Student: The target is a transposase IS204/IS1001/IS1096/IS1165 DDE domain-containing protein, or possibly one domain of it: MKYREFVKWCNERACDGCWGMLEAMICIWVLEEVRKAPFWRREKVWREQYENDVVNQIVEPTNQKIKELCGMRNGGKR

The starting binder is a nanobody, numbered sequentially along its chain: QVQLVESGGGLVQAGGSLRLSCTASGYTISTFIVAWYRQAPGKERELVAAISDEGNINYADSVKGRFTISRDNTKNTVSLQMDSLKPEDTAVYYCNADDVGSSSSRGAEFWGQGTQVTVSS

Predicted starting complex, target first:
């Protein structure tokens, strides 16, 4: 997941509210930490310091919960 | 695998000009953030200039007003025009690129082999 993709994902979750309060606080903190780097280093900082933990512990589980809610709304099929 | 190729280095007298080019093979450079670094013997590598895929530009203070970074996506090239060269600009110049396009792939940073720039007084 690229840093820019993570930024877009966070904006979508902020608009739809589909994240936990702790996950939102962590994601916002990570966005601010990466933005401290100059623009030509941000993808590297994200990839080396944050990507694996944030994607595996926040992004993937959150997306799975969203899928489950959509499955329940569509008659529970997934 | 992306290969970055630098060209345009060489020997020039102080006050002269050189134009460096960085070309990506096998990929479009249009989604890359590209930076030029330089390293003189016995010194740490330092940023010279950077250009984003959206056209945002940054220069090191030591080169502002003398160097110009530009992107030509039709030639798949990022260039560094170096004017009013000084002996202090003598270094190996490296092209660095990071792909910021949408991808599920890990690790998209690439380095060129480097090109020598020598400025004689």
């Amino acid at each position: 997941m690229k840093y820019r993709e993570f930024v877009k994902w966070c904006n979508e979750r902020a608009c739809d509210g589909c994240w936990g309060m702790l996950e939102a606080m962590i994601c916002i903190w990570v966005l601010e930490e990466v933005r401290k780097a100059p623009f030509w280093r941000r993808e590297k900082v994200w990839r080396e310091q944050y990507e694996n933990d944030v994607v595996n512990q926040i992004v993937e589980p959150t997306n799975q919960k969203i899928k489950e809610l959509c499955g329940m709304r569509n008659g529970g099929k997934r | 695998q992306v290969q970055l190729v630098e060209s345009g280095g060489g020997l020039v007298q102080a006050g002269g000009s050189l134009r460096l080019s960085c070309t990506a093979s096998g990929y479009t450079i249009s989604t890359f953030i590209v930076a030029w670094y330089r390293q003189a013997p016995g010194k740490e590598r330092e940023l010279v200039a950077a250009i984003s895929d959206e056209g945002n530009i940054n220069y090191a203070d030591s080169v502002k007003g003398r160097f110009t970074i530009s992107r030509d996506n039709t030639k798949n090239t990022v260039s560094l025009q170096m004017d009013s060269l000084k002996p202090e600009d003598t270094a190996v110049y490296y092209c660095n690129a990071d792909d910021v396009g949408s991808s599920s792939s890990r690790g998209a940073e690439f380095w060129g082999q480097g090109t020598q720039v020598t400025v004689s007084s």

Where do they meet?

Tutor: The site spans the target's helical residues R4, E5, R42, E43, K44 and R47 and its loop residues K2, F39, W40 and R41. The binder's I33, L47, A50, S52 and N58 gather around the aromatic pair F39 and W40. Its D53, D98 and E109 form salt bridges with R4, R47 and K44 respectively, D99 makes a backbone hydrogen bond to K2, and V100 rests against R4 and E43.

All structures and binding effects here are computed, not measured. Each candidate is compared with its parent, the best design so far.

Student: Do the binder substitutions N58H and E109D reduce binding?

Tutor: No, they are predicted to increase it, and both are kept. In CDR2, N58 touches only the target's W40, while histidine reaches F39 too, plausibly because its ring suits aromatic neighbours. In CDR3, the shorter D109 gives up packing against K44 but retains the salt bridge. Either substitution could supply the gain.

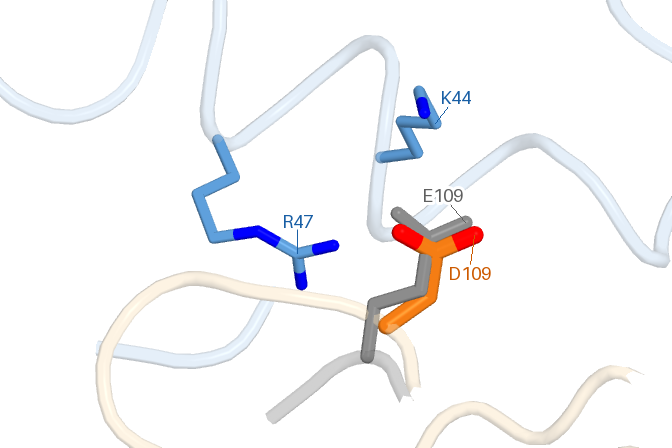
E109D beside the target's K44 and R47, with the old side chain gray, the new one orange and target residues blue. The close-ups each come from a single predicted structure, whose polar contacts are dashed; a bond that most other predictions lack is treated as absent in the text.

Student: How does a candidate with S52L, G107R and D109Q compare with the parent?

Tutor: Predicted binding is far weaker, with no reliable pose, so the parent stays. In the parent, S52 sits against the target's F39, G107 makes a backbone hydrogen bond to R47, and D109 pairs with K44. Removing an acid and adding arginine probably suits this positive patch poorly, and leucine may crowd F39.

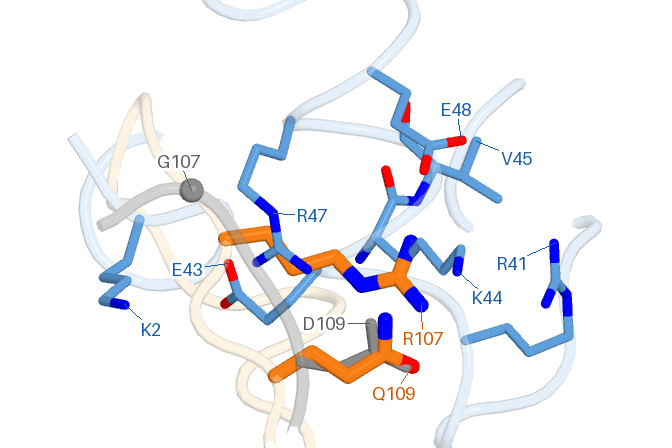
G107R and D109Q laid onto the parent's pose, near the target's K44 and R47.

Student: Do N56R, S103G and S105R leave binding unchanged?

Tutor: No, predicted binding goes up, and this becomes the parent. N56 in CDR2 only grazes the target's F39, whereas arginine lies against it, despite the like charge of R42 nearby. In CDR3, position 103 trades a slight contact with K2 for a backbone hydrogen bond to E5, perhaps through glycine's flexibility. Position 105 just brushes K2 before and after. The individual contributions remain unknown.

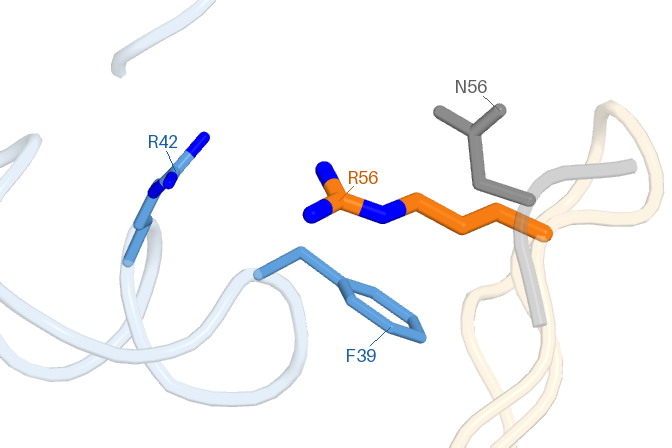
N56R with the target's F39 and R42.

Student: Do I33Y and A108N reduce binding?

Tutor: Yes, sharply in the prediction, which finds no convincing placement, so both are dropped. I33 in CDR1 nestles against the target's F39 and W40, where tyrosine may be too bulky. A108 hardly contacts R47, but its replacement could also matter.

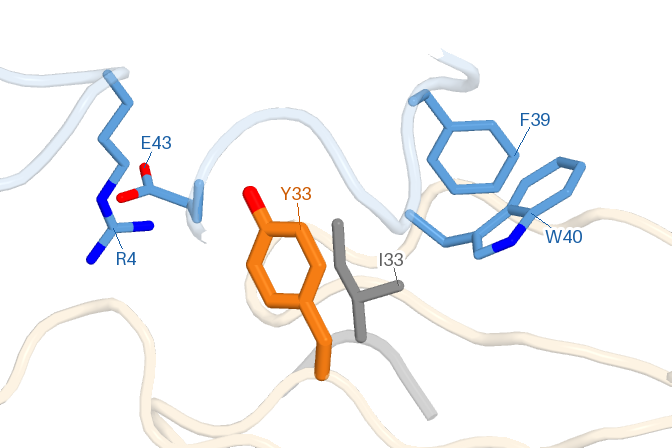
I33Y with the target's F39, W40, R4 and E43.

Student: Describe how the candidate with S104M and G107N binds.

Tutor: It is expected to bind more weakly than the parent and is set aside. Light contacts from S104 to the target's K2, and from G107 to K2 and R47, give way to no stable contact. Elsewhere, G103 loses its hydrogen bond to E5, and D109 loses a salt bridge it makes with R47 in the parent. That suggests the larger side chains reshape CDR3.

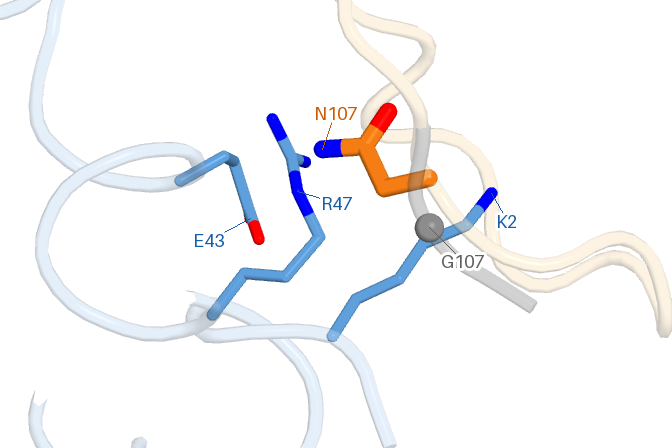
G107N near the target's K2, E43 and R47.

Student: Is binding unchanged with T28S, I29F and I33V?

Tutor: No, modelled binding improves, and all three CDR1 substitutions carry forward. Positions 28 and 29 make no lasting target contact before or after, and V33 touches F39 and W40 as isoleucine does. The gains appear in CDR3: D98 packs against the target's E43, S102 against E5, and V100 adds a backbone hydrogen bond to R4. The binder may seat differently, though the local contacts don't reveal which substitution is responsible.

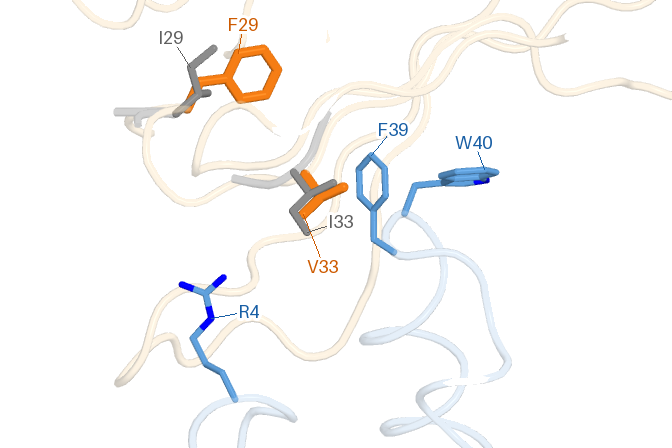
I33V and I29F with the target's R4, F39 and W40.

Student: Do I51H, R56V and V100W reduce binding?

Tutor: Yes, the predicted loss is large, the pose is uncertain, and the parent stands. I51 only skims the target's F39, but R56 lies against it, and valine has much less reach. V100 fits against R4 and E43, where tryptophan may be hard to accommodate.

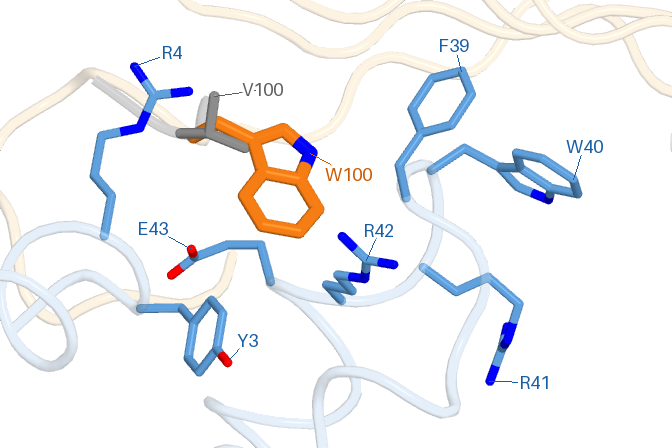
V100W laid onto the parent's pose, with the target's R4, E43 and neighbours.

Student: How does I57T with D99H and A108I compare?

Tutor: Computed binding is much weaker, without a dependable pose, so none is kept. I57 and A108 sit at the fringes of the target's F39 and R47. D99 bonds to K2 through the backbone, which histidine could also do in principle, but losing negative charge near a lysine may be costly.

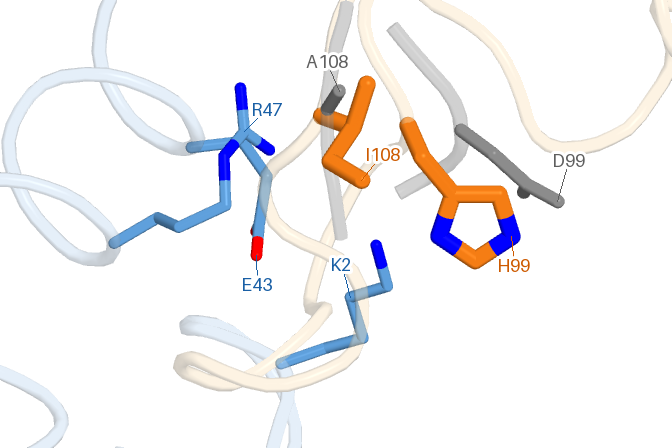
D99H and A108I laid onto the parent's pose, with the target's K2, E43 and R47.

Student: Do G101T and R106P leave binding unchanged?

Tutor: No, predicted binding goes down, and we keep the parent. Position 101 still grazes the target's K2, and 106 still lacks a stable contact. Yet the packing of D98 on E43 and S102 on E5 disappears, along with V100's hydrogen bond to R4. Replacing glycine and introducing proline both restrict a backbone, so CDR3 may lose its preferred shape.

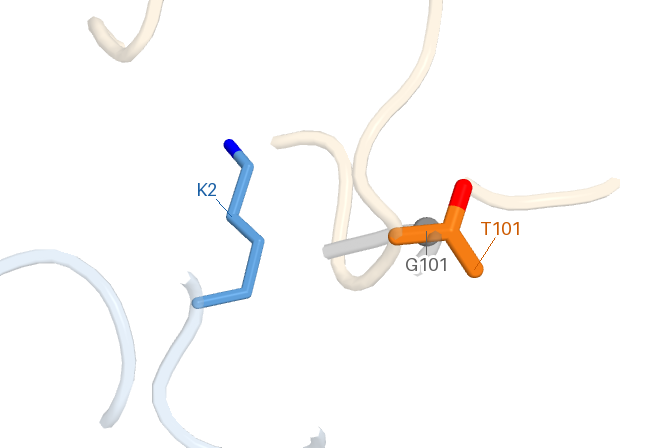
G101T beside the target's K2.

Student: Do A35K, A50F and I51M reduce binding?

Tutor: Yes, heavily in the model, which cannot place this candidate with confidence, so it is discarded. A35 touches the target's W40, A50 touches both F39 and W40, and I51 is peripheral. The small alanines probably leave room for those rings, which lysine and phenylalanine could take away.

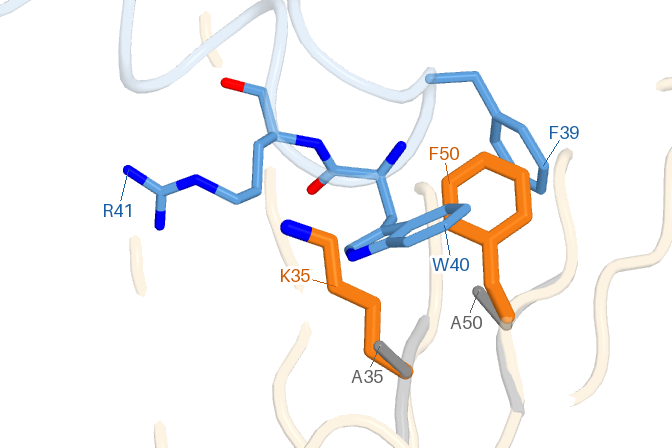
A50F and A35K laid onto the parent's pose, with the target's F39, W40 and R41.

Student: Describe the candidate carrying H58W and V100S.

Tutor: It is predicted to bind far more weakly, with no trustworthy pose, and is not adopted. H58 already contacts the target's F39 and W40, so a larger ring may not fit. Serine at 100 offers less surface than valine for packing against R4 and E43.

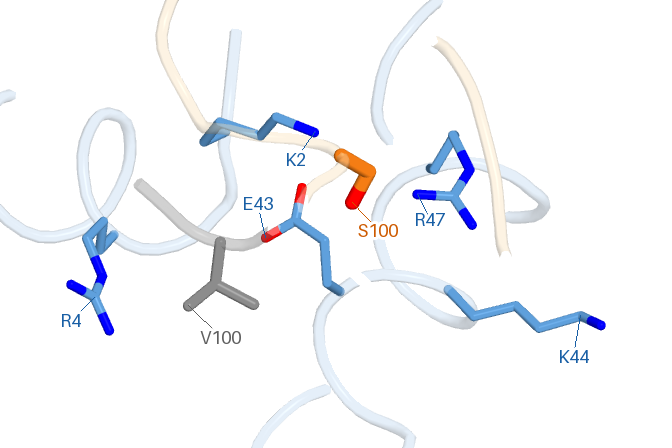
V100S laid onto the parent's pose, with the target's R4, E43 and surrounding basic residues.

Student: Does binding stay the same with A35F and G103D?

Tutor: No, it falls steeply in the prediction, no clear pose emerges, and the parent remains. Phenylalanine may crowd the target's W40, which A35 touches. G103 makes a backbone hydrogen bond to E5, so aspartate there could both stiffen the loop and repel that glutamate.

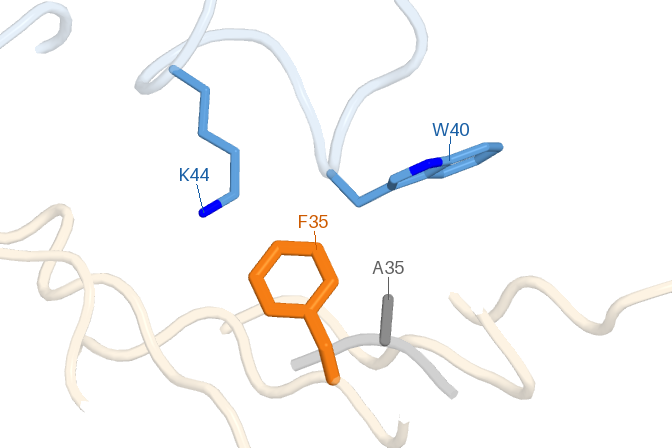
A35F with the target's W40 and K44.

Student: Do D53S and D99H reduce binding?

Tutor: Yes, expected binding drops greatly and the pose is unresolved, so neither is retained. Serine cannot reproduce D53's salt bridge to the target's R4, and D99H removes another acid, the one bonded to K2. Both D99H candidates fare poorly, but neither tests it alone.

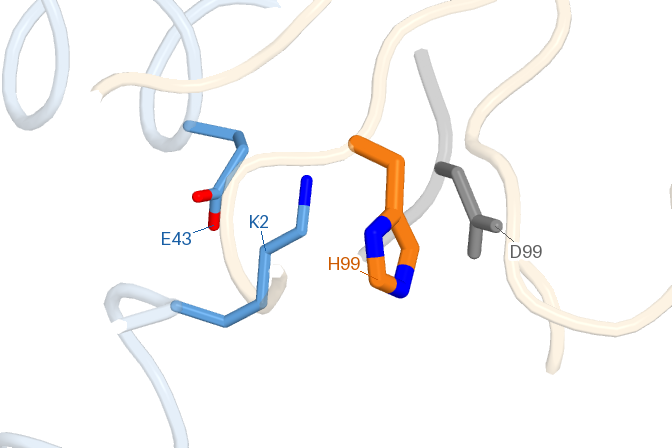
D99H laid onto the parent's pose, with the target's K2 and E43.

Student: How do A35K, A50G and S52E compare with the parent?

Tutor: They give much weaker predicted binding and no settled pose, so the parent holds. All three positions line the target's F39 and W40 patch. Lysine and glutamate bring long, charged side chains toward those rings, while glycine removes the methyl group that packs against both. With A50F also in a poor candidate, alanine may be about the size that fits.

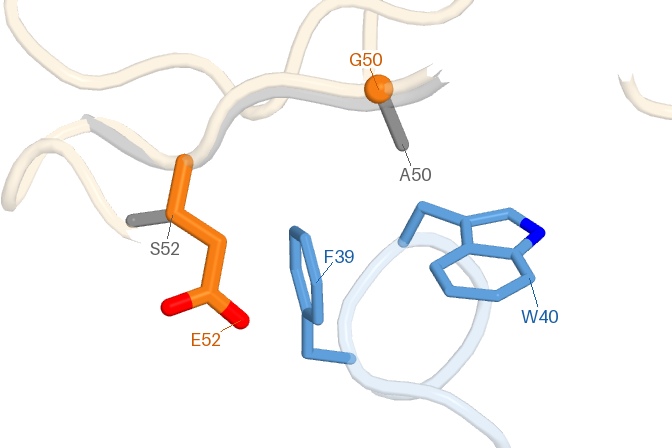
S52E and A50G laid onto the parent's pose, with the target's F39 and W40.

Student: Do A35F and S102N leave binding unchanged?

Tutor: No, modelled binding goes far down, with no credible placement, and both are rejected. Asparagine may disturb S102's fit against the target's E5. Every candidate enlarging A35 does badly, consistent with limited room beside W40, although other substitutions always accompany it.

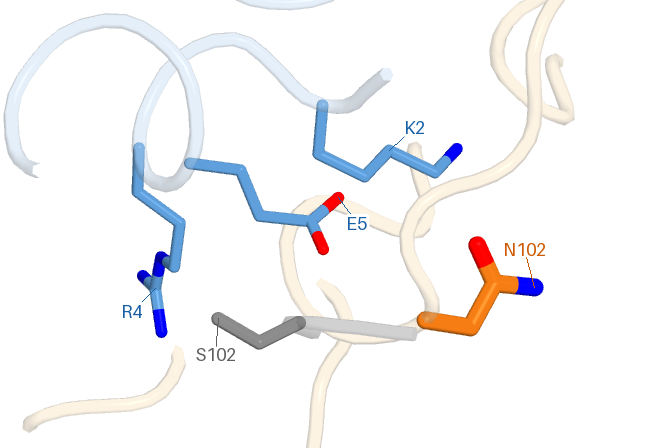
S102N laid onto the parent's pose, with the target's K2, R4 and E5.

Student: Do D53S, G101F and A108I reduce binding?

Tutor: Yes, by a wide margin in the prediction, and the pose is doubtful, so the parent continues. The acid that pairs with the target's R4 is again missing. G101 and A108 scarcely reach K2 and R47, but bulky replacements might distort CDR3.

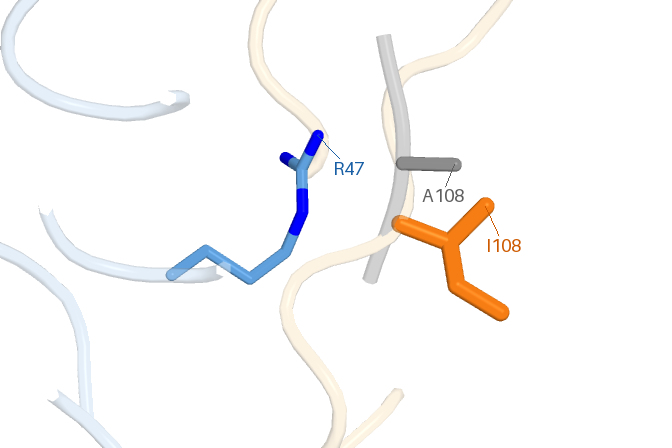
A108I beside the target's R47.

Student: Describe binding with D53P, D98L and S102E.

Tutor: It is computed to be far weaker, with no firm pose, and these are dropped too. Proline and leucine remove the acids that pair with the target's R4 and R47. Glutamate at 102 would put negative charge where serine packs against E5. Any of these could hurt.

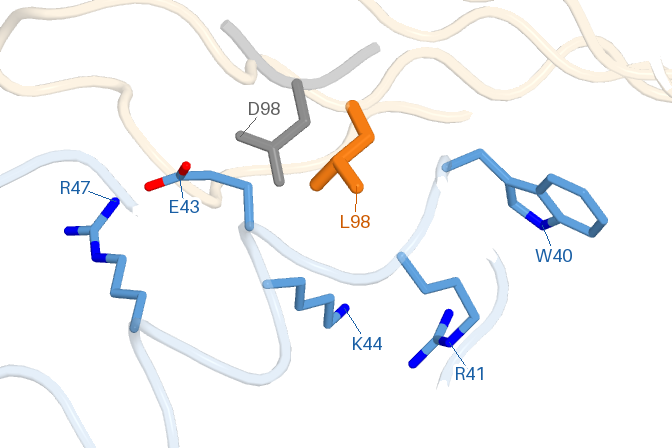
D98L with the target's E43, K44, R47 and neighbours.

Student: Is binding unchanged with S52K and V100S?

Tutor: No, predicted binding declines steeply, the placement is unreliable, and the parent is retained. Lysine, like leucine and glutamate, is larger than S52 and may crowd the target's F39. At 100, both smaller serine and larger tryptophan appear in poor candidates, hinting that valine matches the space by R4 and E43.

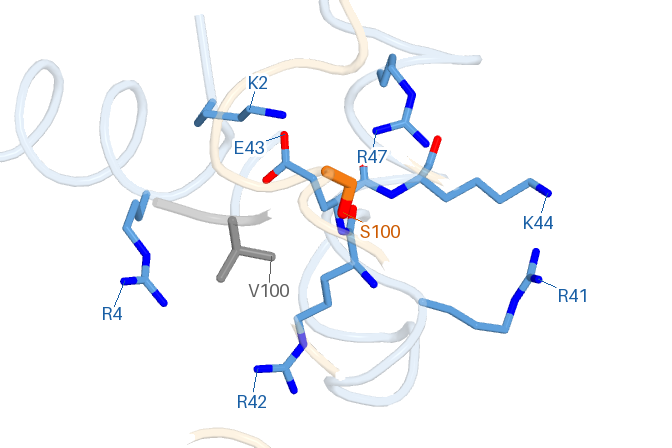
V100S laid onto the parent's pose, with the target's R4, E43 and nearby basic residues.

Student: Which design is best overall?

Tutor: The one combining T28S, I29F, I33V, N56R, N58H, S103G, S105R and E109D. It is predicted to bind far better than the start, with a confidently modelled interface.

Its sequence is: QVQLVESGGGLVQAGGSLRLSCTASGYSFSTFVVAWYRQAPGKERELVAAISDEGRIHYADSVKGRFTISRDNTKNTVSLQMDSLKPEDTAVYYCNADDVGSGSRRGADFWGQGTQVTVSS

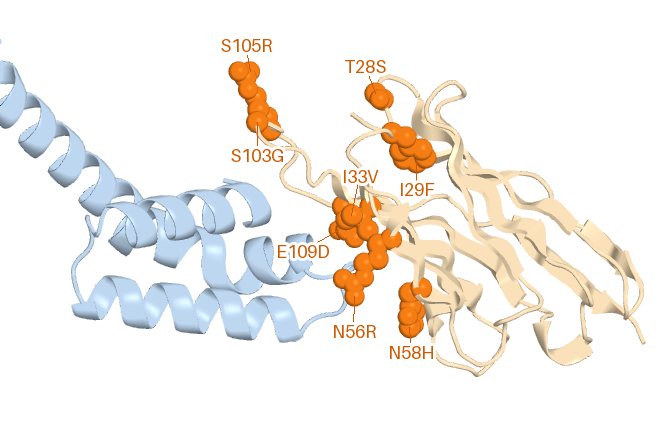
The whole final complex, with the target pale blue, the binder pale orange and side chains that differ from the start as orange spheres.

Student: What does this target want from a binder?

Tutor: The predictions favor a close fit around the target's F39 and W40, with compact binder side chains at V33, A35, A50 and S52, and further packing from L47, R56 and H58. They favor acids facing its basic residues: D53 for R4, D98 for R47, and D109 for K44 and R47.

In CDR3, they favor valine at 100 against R4 and E43, a small S102 against E5, and a loop shape that allows backbone hydrogen bonds from D99 to K2, V100 to R4, G103 to E5 and G107 to R47.

They argue against enlarging the small residues around the aromatic pair, removing those acids, placing negative charge beside E5, or replacing the CDR3 glycines. Because every candidate combines substitutions, these preferences are inferences from the overall pattern.